# Shaping a minibinder against a thioesterase domain

The target is a thioesterase domain-containing protein from the Terrabacteria group: MNNLIELLGIKVNQINQSKVIISLDVTDAVKQPYGFLHGGVNAVMAETAASIGANQNLDDTHVAVGVDINTHHLKSVASGTILTTATPIHLGRTLQTWYTETTLDGALTSISTVTLSAIAKPN

The starting design is a 76-residue minibinder: DDEYYYRNINLTYPDDDGNPLDLDVIYESVKEFEKLGKEWLKEMLGDVEEASLTIERDDGTATFTLNFKLRRRRRR

Predicted complex (target, then binder):
């Protein structure tokens, strides 16, 4: 998780148990060959924000690990800074589901649902 | 001995009269993301043992499903 944040240059703007906001500058490094943001980056942003939020709702003996991501791409992005906001849908003992919205200049560009599982931390 | 994690990533695009997809273009972009995804998931969960990509078109959308089977790597 931390390596992915550093690799892409993701910035964390807000963290609490019920809301996480992260951002990413859309540089050439995150674009597909035809000049638009890779659709997979929307999924990465969603999982990152949801994972941060999920871990805020777990004690220090467990860590949240993503199980599936369902991402809908609503609008192409060619430049600027995207923001991804994650909020919880379901906070269970074993499974959590988070909803994310990604925006560019306030306009919705992607939405996702992220399912995460709580697993025991390694020794 | 070995533990496996399974990851599912579904990428859904509009594919209608207002936003027609060039499936070949998007397929190549998703294949490139699959390569990047193997690299990204490796640090978190372990080595990617298997990966697959499937494409489903429905009325008005196209969904690209990436499935990864990762071998859990234990640290020493």
């Amino acid at each position: 998780m931390n390596n992915l944040i550093e690799l892409l240059g993701i910035k964390v703007n807000q963290i609490n148990q019920s809301k996480v906001i992260i951002s990413l500058d859309v540089t050439d490094a995150v674009k597909q060959p035809y000049g638009f943001l890779h659709g997979g980056v929307n999924a990465v942003m969603a999982e990152t924000a949801a994972s941060i939020g999920a871990n805020q709702n777990l004690d220090d003996t467990h860590v949240a690990v993503g199980v599936d991501i369902n991402t809908h791409h609503l609008k192409s992005v060619a430049s600027g800074t995207i923001l991804t906001t994650a909020t919880p849908i379901h906070l269970g003992r074993t499974l959590q589901t988070w909803y994310t919205e990604t925006t560019l200049d306030g306009a919705l560009t992607s939405i996702s649902t992220v399912t995460l599982s709580a697993i025991a931390k390694p020794n | 001995d070995d533990e496996y994690y399974y990851r599912n990533i579904n990428l859904t695009y509009p594919d209608d009269d207002g936003n027609p997809l060039d499936l070949d273009v998007i397929y190549e972009s998703v294949k490139e993301f699959e390569k990047l995804g193997k690299e990204w998931l490796k640090e978190m969960l372990g080595d990617v043992e298997e990966a697959s990509l499937t494409i489903e078109r429905d009325d008005g959308t196209a969904t690209f499903t990436l499935n990864f089977k990762l071998r859990r790597r234990r640290r020493r």

The site has two parts. The binder's first strand pairs, backbone to backbone, with a target strand running from Val65 to His73. Beside it, the binder's first helix covers the target's Gly40 and Val44 and reaches a nonpolar patch of Leu4, Leu7 and Leu8. All structures and binding effects described here are computed predictions, not measurements.

Each variant makes one or more swaps in the parent sequence, meaning the best design so far.

## The paired strand and the helix beside it

Is the interaction with the target likely to be reinforced by N8W, Y13Q, P14N and W40V? No, it is predicted to be badly undermined, and the binder can no longer be placed reliably. In the parent, the binder's Asn8 lies against target Asp68, its Tyr13 and, faintly, Pro14 meet target His73, and its Trp40 covers the target's leucine patch and Val44. Two aromatic contacts are removed while a bulky ring enters the strand, so the blame cannot be assigned. The starting design remains the parent.

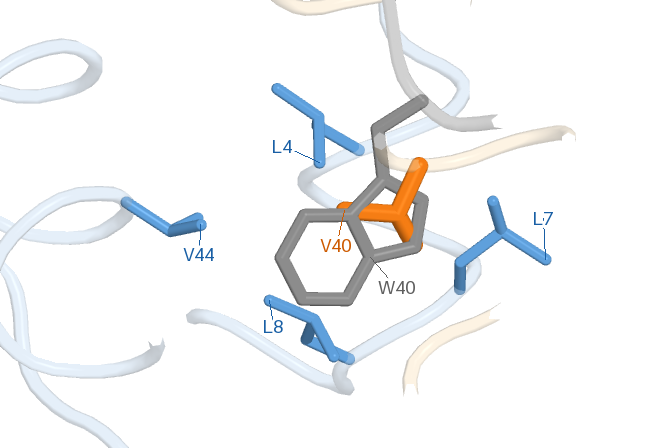
The W40V swap near target Leu4, Leu7, Leu8 and Val44, with the old side chain gray, the new one orange and target residues blue. Only one of the repeated predictions is pictured each time, with dashes for its possible hydrogen bonds; a bond that most other predictions lack is treated as absent in the text.

After N10L, L11S and F33Y, does the binder hold the target more or less avidly? Far less avidly, the prediction says, again with no dependable placement. Leucine cannot make the side-chain hydrogen bond that binder Asn10 forms with target Asn70, and serine offers target His73 less nonpolar surface than leucine. Tyrosine adds a hydroxyl where binder Phe33 covers target Gly40 and Val44. Any of these could contribute, and none is kept.

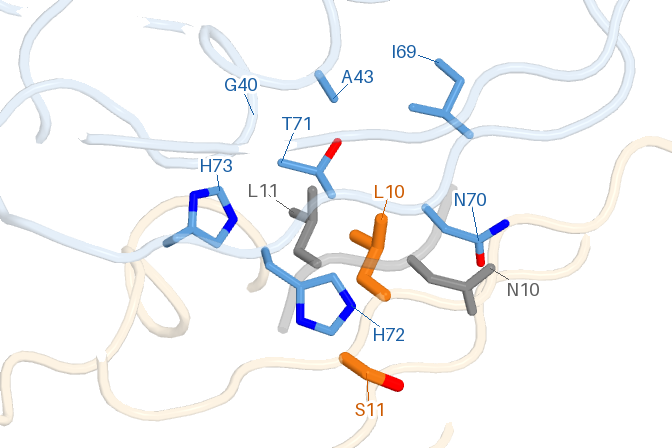
N10L and L11S, overlaid on the parent's pose, near target Gly40, Asn70, Thr71 and His73.

## Around the target's Val65, Glu47 and Asp68

How would R7K change the interaction with the target? It is predicted to strengthen it, and this variant becomes the parent sequence. Lysine at this strand position keeps both the salt bridge to target Glu47 and the hydrogen bond to the backbone of target Gly66, while its packing moves from Gly66 to Val67. The slimmer cation may simply fit this spot better.

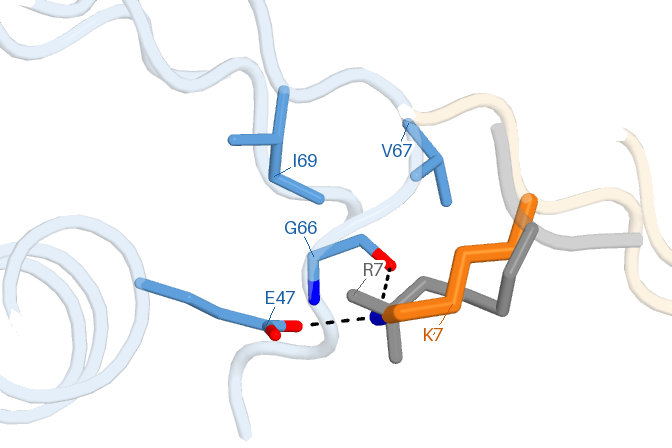
R7K beside target Glu47, Gly66, Val67 and Ile69.

Is L45M, in the binder's helix, likely to reinforce the interaction? No, predicted binding stays about as it is. Methionine rests against target Val65 just as leucine does, suggesting that either nonpolar chain serves. A hydrogen bond from binder Arg72 to the backbone of target Ala120 disappears at no evident cost. Leucine stays.

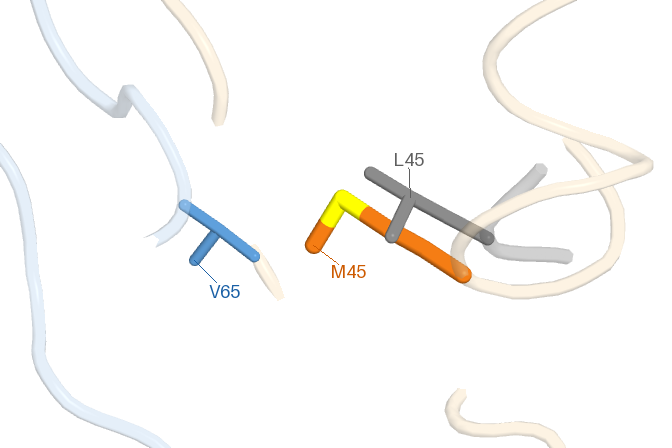
L45M next to target Val65.

With K7Y, N8T, F33Y and L45Y, is binding more or less avid? Less avid, as modelled, so the parent stands. The binder's Thr8 preserves the strand pairing and its Tyr33 still covers target Gly40 and Val44. Its Tyr7, however, gives up the salt bridge to target Glu47 and the hydrogen bond to target Gly66. Binder Tyr45 now hydrogen-bonds to both, but a neutral hydroxyl may be a poor substitute for a charge.

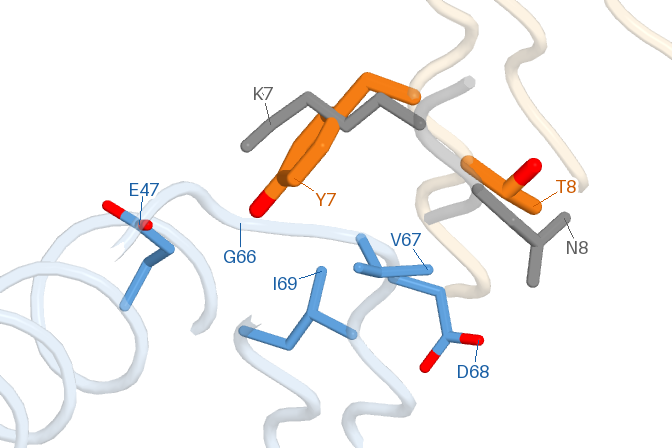
K7Y and N8T with target Glu47 and Gly66 through Ile69.

What would N8D, L21Y, F33H and R75L do to the interaction? They are expected to weaken it, and are dropped. Binder Asp8 keeps its backbone bonds but brings a negative charge close to target Asp68, which probably repels it. Binder His33 reaches target Gly40 but not Val44, and Leu75 in the tail loses a faint contact with target Asn123. New packing by the binder's loop residue Tyr21 against target Phe36 and Ser76 does not rescue the set.

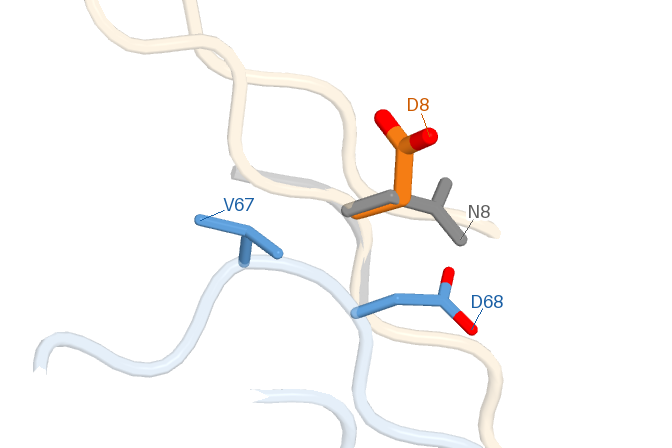
N8D opposite target Val67 and Asp68.

## The face of the binder's helix

Are Y6F, V25L and L45Y likely to reinforce the interaction? No, the computed result is much the same, and the parent is retained. Either ring at binder position 6 only grazes target Val67. Binder Leu25 keeps the contact with target Tyr34 and adds Gln32, while binder Tyr45 sits against target Val65 as leucine does. These positions seem to tolerate some variety.

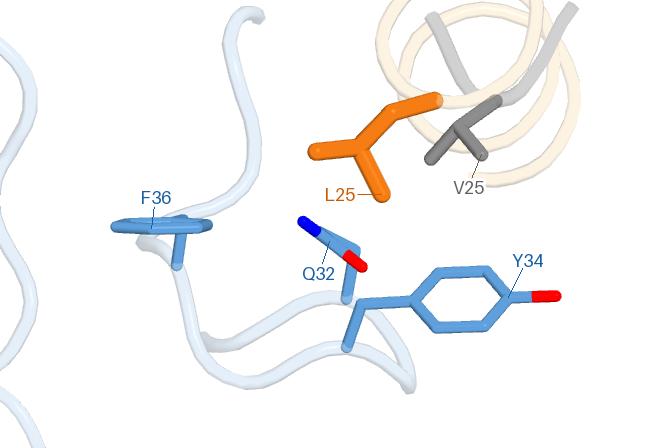
V25L near target Gln32, Tyr34 and Phe36.

After Y5Q, P20I and F33A, does the binder bind more or less avidly? Less avidly, by prediction, so these swaps are discarded. Binder position 5 only brushes the target before and after, and position 20 has no lasting contact. The likeliest cause is alanine at 33, which is too short to reach target Gly40 and Val44. Glycine has no side chain, so it leaves a flat patch of helix that suits a ring. The bond from binder Arg72 to target Ala120 also goes.

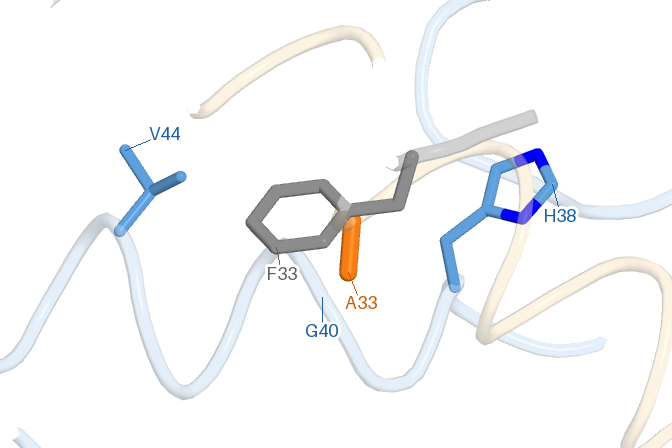
F33A with target His38, Gly40 and Val44.

How would N8R, G37R and W40N alter the interaction? They are predicted to strengthen it, and all three enter the parent sequence. Binder Arg8 keeps the backbone bonds to target Val67 and Ile69 and adds a salt bridge to Asp68. Binder Arg37 reaches from the helix to form another with target Glu47, where glycine had no stable contact. Binder Asn40 still touches target Leu4, as tryptophan does in the parent, so the big ring is dispensable here, as is the lost bond from binder Arg72 to target Ala120. Matching the two acids is a plausible source of the gain, though neither arginine is tested alone.

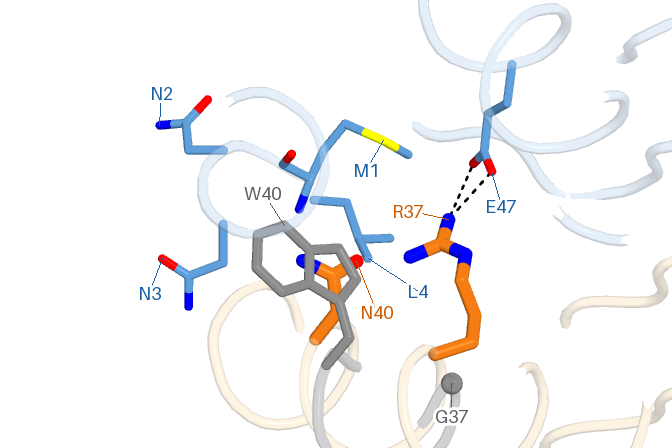
W40N and G37R with target Met1 through Leu4 and Glu47.

## The binder's tail and the strand near target His73

Is the interaction likely to be reinforced by R75Y? No, it is expected to stay roughly level. In the binder's tail, arginine lies against target Asn123, whereas tyrosine only skims it. Elsewhere, binder Asn40 picks up target Met1, and binder Glu43 loses a hydrogen bond to target Asn3. These peripheral changes seem to matter little, and arginine remains.

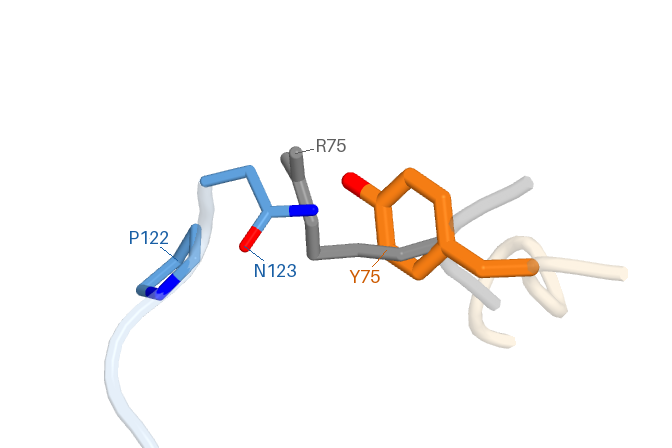
R75Y beside target Pro122 and Asn123.

Does P14L make the binder grip more or less avidly? Apparently neither; modelled binding looks unchanged, and proline stays. Leucine has the backbone NH that proline lacks, and it extends the strand pairing at target His73 while touching Leu74. Binder Tyr13 also gains a hydrogen bond to the backbone of target Gly39. The contacts do not explain why these additions bring no benefit.

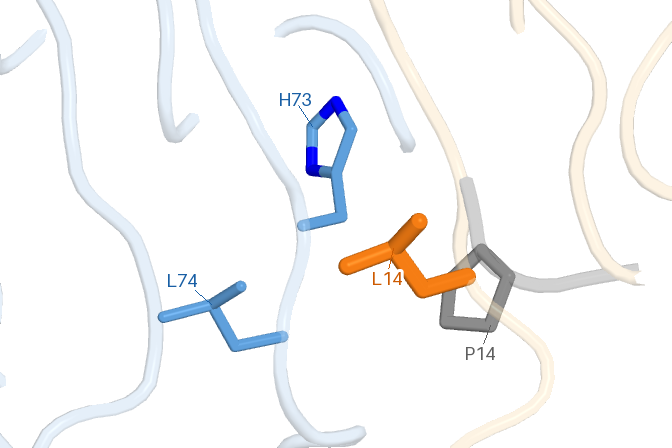
P14L alongside target His73 and Leu74.

How would Y13S, one position back, change the interaction? It is predicted to weaken it sharply. Tyrosine lies against the ring of target His73, which serine can hardly reach. The binder shifts, losing the hydrogen bond from its Lys7 to target Gly66 and its helix contacts with target Tyr34 and Leu4. Some new packing appears, but binder Glu34 ends up near the like-charged target Glu47. Since a single swap does all this, Tyr13 appears to anchor the pose, and it is kept.

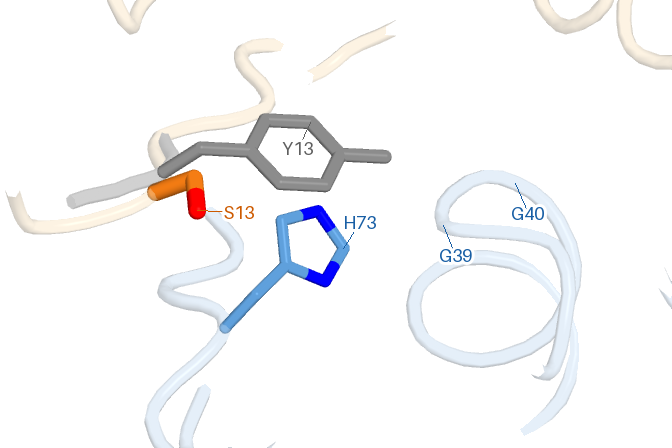
Y13S near target Gly39, Gly40 and His73.

## The nonpolar contacts and the binder's outer surface

Are I9D, F33V and L45F likely to reinforce the interaction? No, they are predicted to undermine it severely, leaving no trustworthy bound arrangement. Aspartate puts a charge where binder Ile9 meets the nonpolar target Ile69, which is probably costly. Valine also offers less cover for target Gly40 and Val44, while phenylalanine adds bulk by target Val65. The effects cannot be separated, and the parent is unchanged.

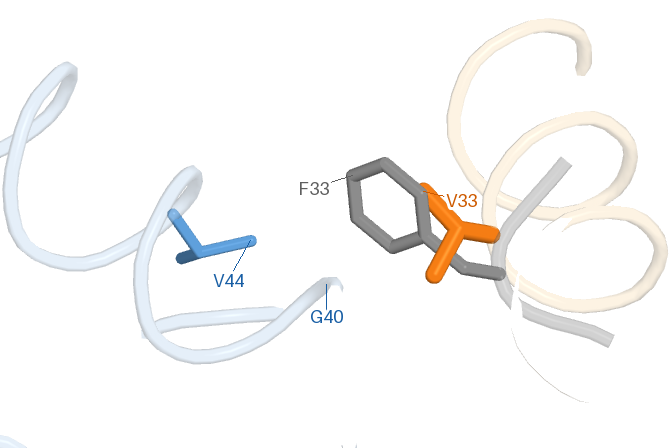
F33V, superimposed on the parent's pose, with target Gly40 and Val44.

After I26V, L36F, E39K and N67S, is the target bound more or less avidly? More avidly, according to the prediction, and all four carry forward. Only position 36 is in steady contact: leucine touches target Leu4, while phenylalanine spans Leu4 and Leu7. Wider coverage of that greasy patch could explain the gain, despite a lost hydrogen bond from binder Glu43 to target Asn3, but the other swaps may help indirectly.

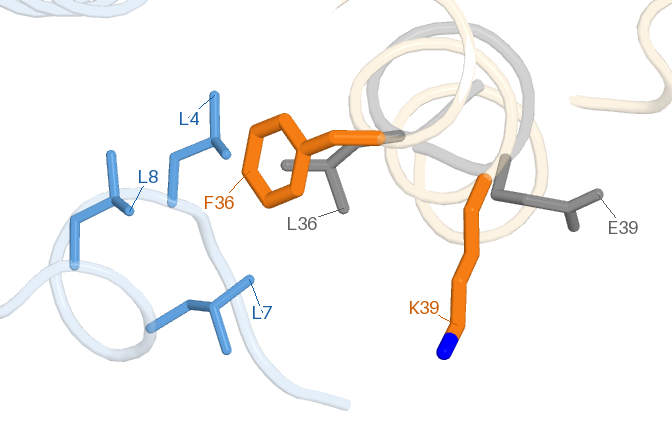
L36F and E39K, shown with target Leu4, Leu7 and Leu8.

What effect would S52T, E56T and R76H have on the interaction? They are computed to strengthen it, making this variant the parent sequence. None of these binder positions holds a contact with the target, so there is no direct explanation. Threonine favors strands and might steady the binder's second strand at 52 and 56. At the interface, binder Leu11 newly rests against target Gly40.

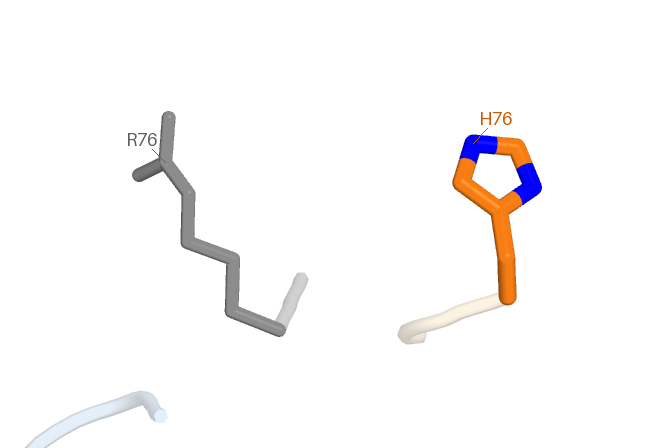
R76H, with the earlier binder overlaid on the variant's pose and no target residue near enough to draw.

Is the interaction likely to be reinforced by L11V, E32K and R72A? No, it is predicted to be greatly undermined, and the swaps are rejected. Binder Leu11 fits against target Gly40 and His73, whereas the shorter valine only grazes Gly39, Ala43 and Thr71. The other two swaps remove faint contacts with target His38 and Ile119. Lost reach at position 11 is the leading suspect, even though binder Tyr13 gains contact with target Gly39.

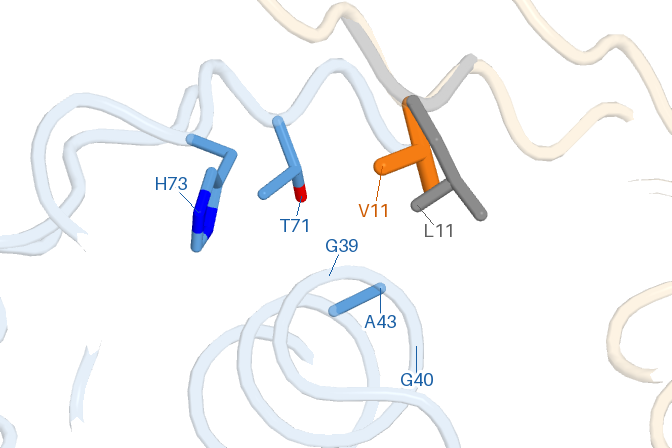
L11V among target Gly39, Gly40, Ala43, Thr71 and His73.

## The whole interface

The best design carries R7K, N8R, I26V, L36F, G37R, E39K, W40N, S52T, E56T, N67S and R76H. It is predicted to bind far better than the starting design, with a confidently modelled interface.

Its sequence is: DDEYYYKRINLTYPDDDGNPLDLDVVYESVKEFEKFRKKNLKEMLGDVEEATLTITRDDGTATFTLSFKLRRRRRH

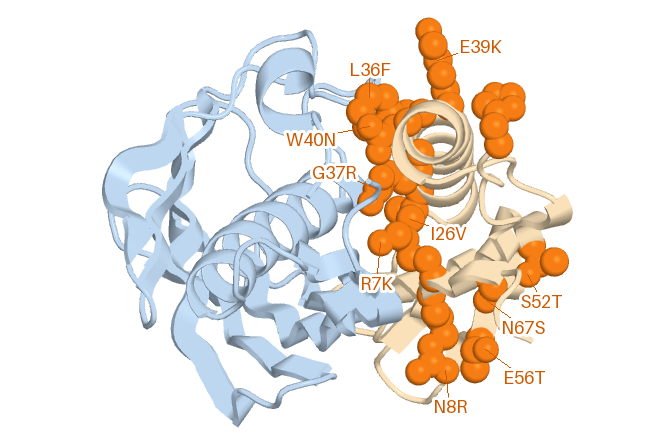
The final complex, with the target pale blue, the binder pale orange and side chains that differ from the start as orange spheres.

The predictions favor a binder strand whose positions 8, 10 and 12 pair with the target backbone from Val67 to His73. Along it, they favor nonpolar Ile9 against target Ile69, polar Asn10 toward target Asn70, a full-length Leu11 over target Gly40, and aromatic Tyr13 against target His73. Of these, only Tyr13 is tested alone.

They also favor positive charges facing the target's acids: Lys7 and Arg37 toward Glu47, and Arg8 toward Asp68. On the binder's helix, Phe33 suits target Gly40 and Val44, and Phe36 suits target Leu4 and Leu7. Binder positions 14, 25, 45 and 75 look more forgiving.

The clearest thing to avoid is shrinking binder Tyr13 to serine. Combined swaps also argue against acids at 8 or 9, an uncharged residue at 7, shorter side chains at 11, and replacing Phe33, since every variant with such a change is predicted to bind less well.